# Fitting a helical minibinder to a polar surface of basigin

A surface rich in loops, amides and carboxylates poses a chemical problem: its polar groups are already well served by water, and a binder must replace the hydrogen bonds it displaces while finding what nonpolar contact it can. The site studied here, on the Ig-like V-type domain of chicken basigin, was of this kind. All structures and binding effects below were estimated by computation and await experimental testing.

Target sequence: PQVVAYKKSEHGNEGDVGVLTCKSPSYPPVDHWAWYKSGQTVPLESSAGIYNISRTGNKTELRILKLNIEQDMGDYSCNGTNMKGSGSATVNLRV

Starting 94-residue minibinder: SRLRNLARRLANRAEAILRYFKKGRVTLKQAEKEIENMAKQILRFAKRRGLLTKEFRRKIKRFVRDFKRILRKYAKEGKGGDKELKRLIKKLLS

Structure prediction before any mutation:
Amino acid sequence: PQVVAYKKSEHGNEGDVGVLTCKSPSYPPVDHWAWYKSGQTVPLESSAGIYNISRTGNKTELRILKLNIEQDMGDYSCNGTNMKGSGSATVNLRV
Amino acid sequence: SRLRNLARRLANRAEAILRYFKKGRVTLKQAEKEIENMAKQILRFAKRRGLLTKEFRRKIKRFVRDFKRILRKYAKEGKGGDKELKRLIKKLLS
């Protein structure tokens, strides 16, 4: 599927919620979304107080619930998979 | 505390790694590398901020060692690990 970032660069203030969004207008629709921080092989997962990952329609959102400049700044990728294959996009987060 | 927040991030990463490892989506080698890298990053950040103590370093290194033991035991037996990880996390955050 075709996967695009809503914005290729997002920013937030330390202590606030950071929001990164990807979308895919492709048919068939994306079956599975995953979010990665650059350099990591295991995707991020929702957890109390750290990340919230959600899906609405053809979009997926990664919320980082309390931004820390040293821990959270950098590149993230979203990966969307459907029966025809996978697509990905990169979002840079500035804190 | 700031050190507790860093430890919470390591705990969260360990939970994700174990889950993906149990699903067969990462190898033992990859899982071990992932937790090692996170621990290195956490210790580096603590040092840069002047927060690193011998006690914290010891806690982080022991957590990583024990987590790898959980991964290796699962690799041999094909079951378990969740209760042990919860225990390790309690010690880490205590």

The binder met the target through its first two helices and the loop between them. Each design was made from, and compared with, the best one so far, called the template.

## Helix 1 and its polar contacts

Design 1 carried R9M+V26L+R49K. Binder R9 had lain against target I50 and Q71 and paired with D72, binder loop residue V26 had touched target V42, and R49 in helix 2 had formed salt bridges with target E14 and E70. The modelled interaction became much weaker, and no reliable pose emerged. Methionine cannot form a salt bridge, which offered one explanation, although the edits were not separated.

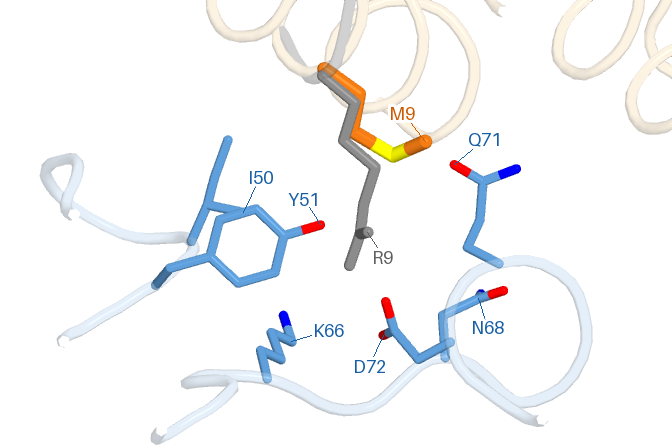
R9M beside target I50, Q71 and D72, with the old side chain in gray, the new one in orange and target residues in blue. Throughout, dashed lines are the polar contacts of just the one model drawn; the text follows the consensus of the predictions, so the two can differ.

Design 2 combined R8S+R9H+R13V+V26F. Besides the contacts of R9 and V26, this involved R8, which had grazed target A48 and I50, and R13, which had hydrogen-bonded to target Q40 and the backbone of V42 and P43. It was predicted to bind far more weakly and could not be placed with confidence. Shortening two well-connected arginines together may have removed too many contacts.

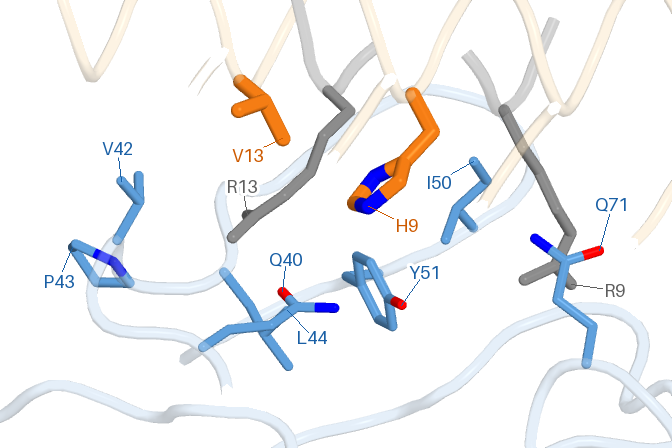
R9H and R13V near target Q40, V42, I50 and Q71.

Design 3 made the single edit R19M, at an arginine that had formed a salt bridge with target E45. The modelled interaction grew stronger, and this became the template. M19 rested against target E45, which also gained a hydrogen bond from binder Y20. An exposed ion pair often earns little over hydration, so the exchange was plausibly favorable.

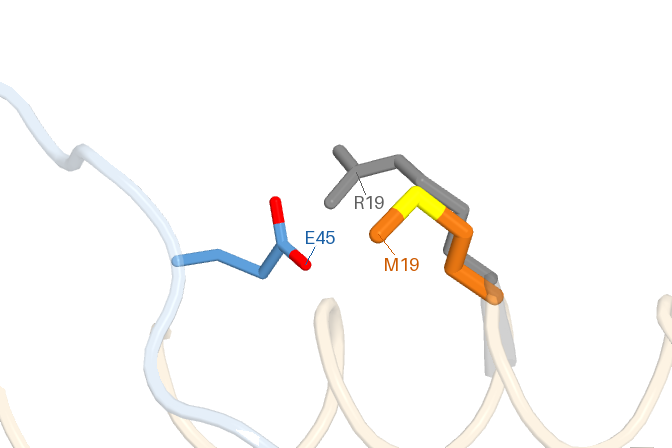
R19M beside target E45.

## Helix 2, from target T41 to Q71

Design 4 introduced E34D. Binder E34 had lain along target Q40, T41 and V42, hydrogen-bonding to both the side chain and backbone of T41. Predicted binding was much weaker, with no dependable pose. Aspartate keeps the charge but is one methylene shorter, suggesting that reach mattered in this template.

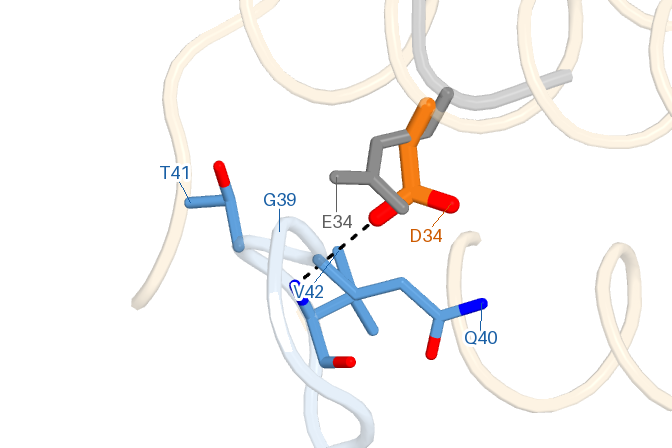
E34D beside target Q40, T41 and V42.

In design 5, R13Q+E34L+Q41K replaced two residues bonded to the target's Q40–P43 loop, along with binder Q41, which had hydrogen-bonded to target Q71. The modelled interaction weakened sharply, leaving the binder's placement uncertain. Leucine's inability to accept the hydrogen bonds of E34 may have contributed.

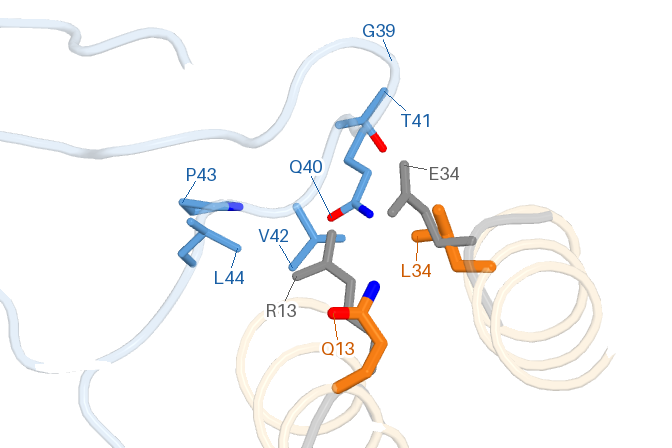
R13Q and E34L near target Q40, T41, V42 and P43.

Design 6 carried L6Y+E34L+F45Y. Binder L6 had touched target Q71, E34 had held the loop around target T41, and F45 had met target N68 and E70. This design was predicted to bind much more weakly and gave no trustworthy pose. Suspicion fell on E34L, shared with design 5, but that edit was never tested alone.

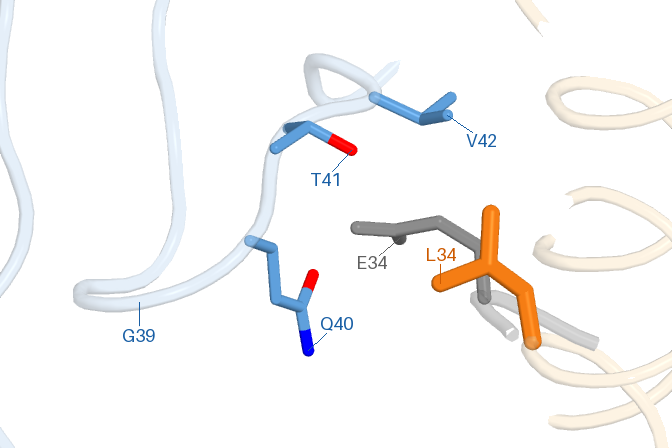
E34L beside target Q40, T41 and V42.

Design 7 altered helix 2 with M38E+Q41S+F45Y. Target Q71 had been brushed by M38 and hydrogen-bonded by Q41, while F45 had rested on target N68 and E70. Tighter binding was predicted, and all three edits were carried forward. Y45 kept the ring's contacts and added a hydrogen bond to target E14, whereas E38 and S41 only skimmed the surface. Binder R9 gained a hydrogen bond to the backbone of target K66, and R49 lost its salt bridge to target E70. The tyrosine hydroxyl was a plausible contributor, though its share was unknown.

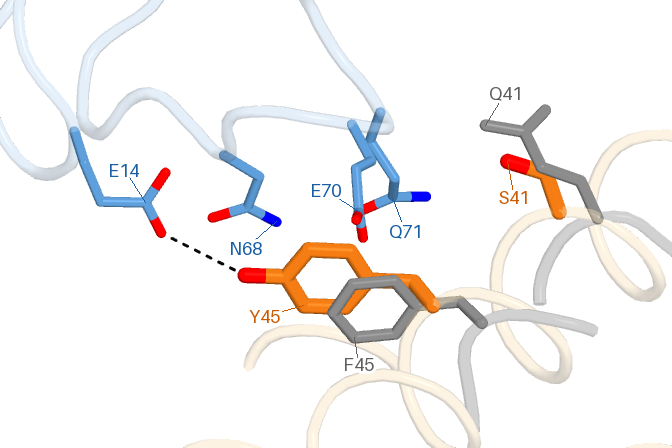
F45Y and Q41S near target E14, N68, E70 and Q71.

## The target loop from Q40 to I50

Design 8 comprised R8N+N12S+A16I+R69K. In helix 1, R8 had grazed target I50, N12 had hydrogen-bonded to target S47 and touched I50 and Y51, and A16 had met target E45. R69 in helix 3 had no lasting contact. The modelled interaction strengthened, making this the template. S12 kept only the bond to target S47, I16 lay against target E45, N8 stayed peripheral and K69 remained unengaged. Binder R9 gained a hydrogen bond to target Q71, while E34 lost its packing against target T41. The larger isoleucine may have filled the interface better, but no edit could be credited individually.

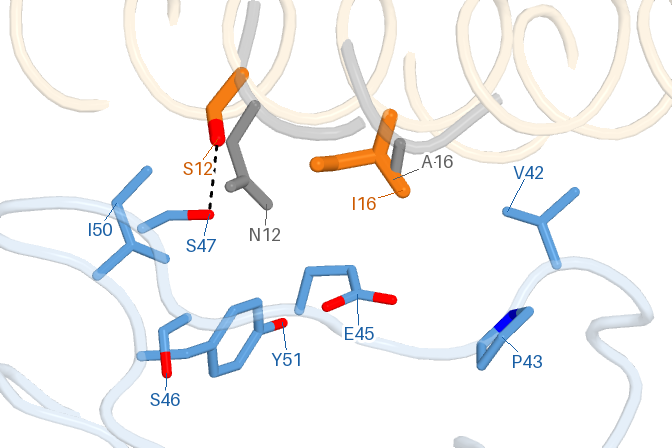
N12S and A16I near target E45, S47, I50 and Y51.

Design 9 tested Y20W. The tyrosine had covered target V42 and P43 and had both touched and hydrogen-bonded to target E45. The design was predicted to bind far more weakly. Tryptophan retained these interactions except the packing against target E45, so the contacts did not explain the size of the loss. The larger ring may have fitted less comfortably.

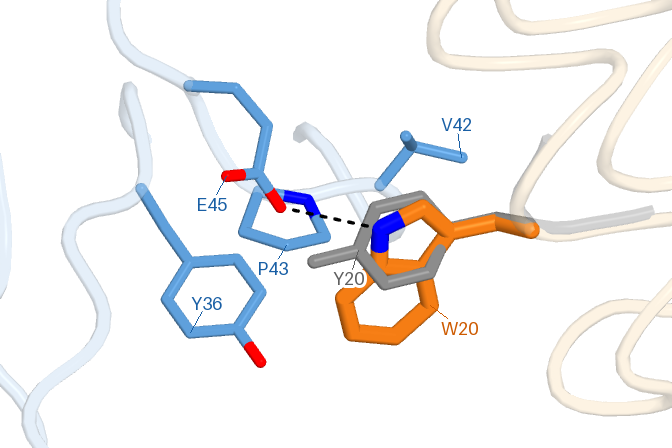
Y20W beside target V42, P43 and E45.

Design 10 paired R13L+Q30E. Binder R13 had hydrogen-bonded to target Q40 and the backbone of V42 and P43, while Q30 in helix 2 had only brushed target T41. The modelled interaction became much weaker, and no pose could be trusted. Either the lost hydrogen bond donor or the added negative charge could have been responsible.

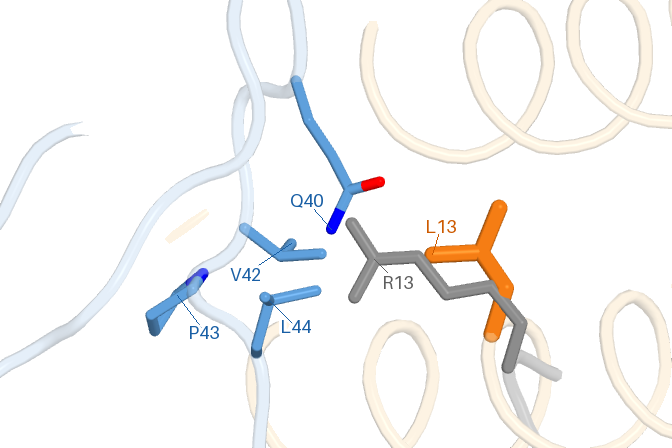
R13L beside target Q40, V42 and P43.

Design 11 paired R13L+E34D, replacing that same arginine and the glutamate bonded to target T41. It was predicted to bind more tightly and became the template. L13 lay against target Q40, and D34 hydrogen-bonded to the backbone of target T41 and V42. Binder I16 now reached target V42, Q30 settled against target T41, and S41 bonded to target Q71. Packing of M19 and Y20 against target E45 was lost, as was a salt bridge from binder R48 to target E70.

Both edits had appeared in designs with much weaker predicted binding. Shortening the two side chains together may have let the target loop approach closely enough for aspartate to reach its backbone, although the template had also changed since design 4.

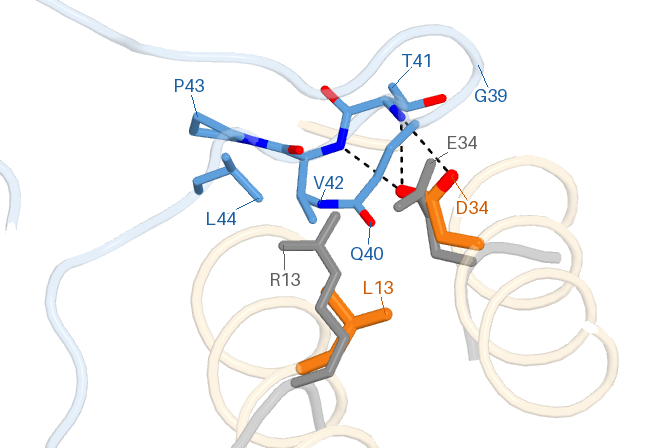
E34D and R13L near target Q40, T41, V42 and P43.

Design 12 isolated Q30E, at the glutamine now resting on target T41. Predicted binding weakened greatly, without a reliable pose. Because the two side chains are similar in size, the likely cause was the added charge, perhaps repelled by binder D34, or the loss of the amide donor. This edit might also have accounted for design 10.

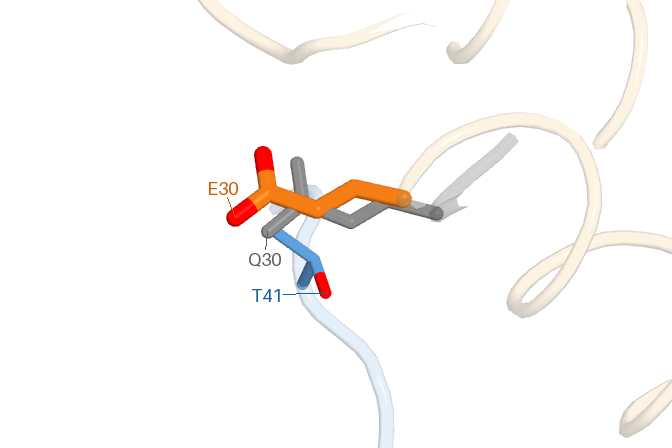
Q30E beside target T41.

Design 13 carried R25K+Q30E+R57E. Q30 had touched target T41, whereas R25 in the binder's loop and R57 in helix 3 had made no persistent contact. The modelled interaction was much weaker. A pose survived, with E30 against target T41, but binder R9 and S41 lost their hydrogen bonds to target Q71, and R9 left target N68. Q30E was again the likeliest cause, though its local contact did not explain the loss.

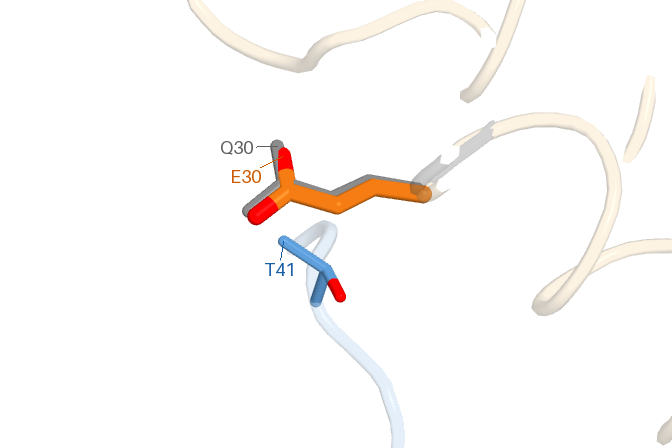
The Q30E edit of design 13 beside target T41.

## The aromatic positions and the periphery

Design 14 combined S12H+I16H+Y20K+Y45Q. S12 had bonded to target S47, I16 had touched target V42 and E45, and Y20 had engaged target V42, P43 and E45. Binder Y45 had bonded to target E14 and lain against N68, E70 and Q71. Far weaker binding was predicted, and the binder had no well-defined placement. Losing two aromatic rings and an isoleucine probably removed much of its packing surface.

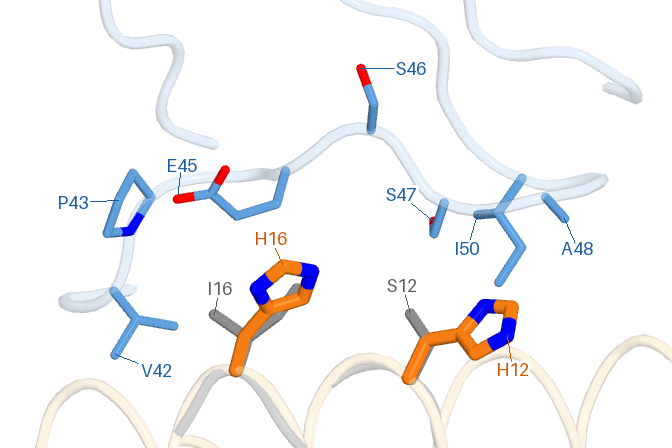
S12H and I16H near target V42, E45 and S47.

Design 15 made only Y45L, at the tyrosine spanning target E14, N68, E70 and Q71. The modelled interaction weakened severely, and no dependable pose was found. Hydrophobicity alone apparently could not replace the flat ring and its hydroxyl.

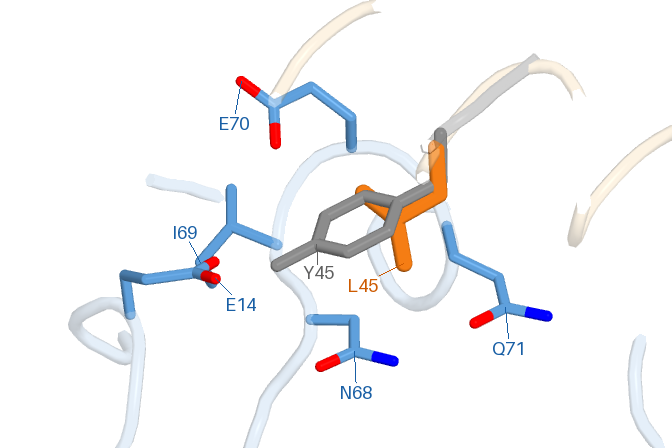
Y45L beside target E14, N68, E70 and Q71.

Design 16 tested R57E alone, at a helix 3 position without a lasting target contact. Predicted binding was essentially unchanged, and the template was retained. E57 was equally unengaged, which suggested that this charge reversal had contributed little to design 13.

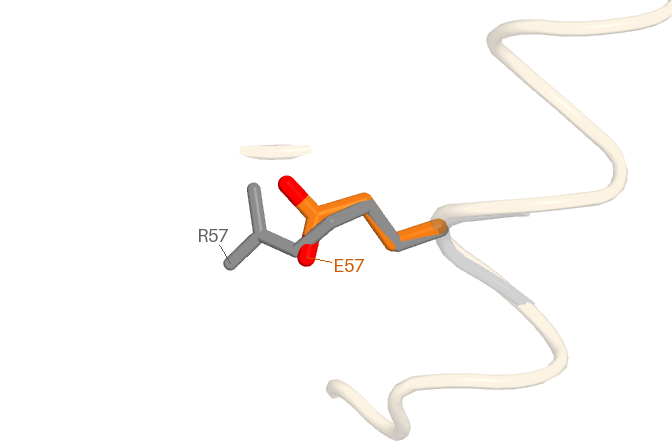
R57E, with no target residue close enough to be drawn.

## The interface as a whole

Design 11 was the best overall. It carried R8N+N12S+R13L+A16I+R19M+E34D+M38E+Q41S+F45Y+R69K, had a confidently modelled interface and was predicted to bind far more tightly than the starting design.

Final sequence: SRLRNLANRLASLAEIILMYFKKGRVTLKQAEKDIENEAKSILRYAKRRGLLTKEFRRKIKRFVRDFKKILRKYAKEGKGGDKELKRLIKKLLS

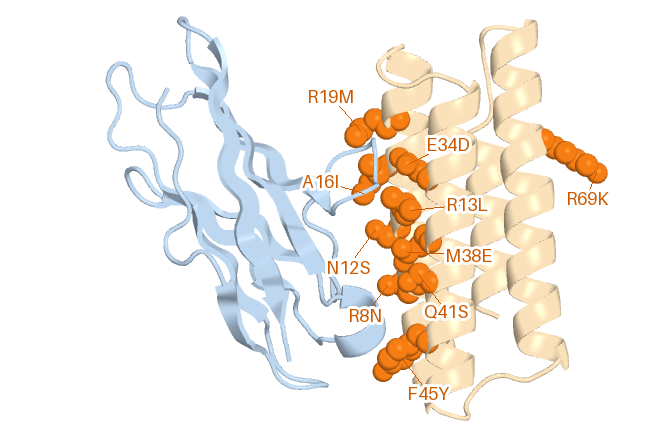
The final complex, with the target in pale blue, the binder in pale orange and side chains that differ from the start as orange spheres.

The predictions favored a binder that engaged two patches. At the first, binder I16, I17, Y20 and V26 surrounded target V42 with nonpolar surface, while a carboxylate at binder position 34 bonded to the loop backbone, best as aspartate accompanied by L13. A neutral Q30 met target T41, and a small polar S12 sufficed for target S47. At the second, binder R9 and R49 paired with target acids, Y45 offered both a ring and a hydrogen bond to target E14, and polar E38 and S41 bonded to target Q71. A salt bridge from binder position 19 was dispensable.

The predictions argued against tryptophan at binder position 20, glutamate at 30, leucine at 45, and shortening residue 34 while R13 remained. They also disfavored replacing R9 or making residue 34 nonpolar, although that evidence came only from combined edits.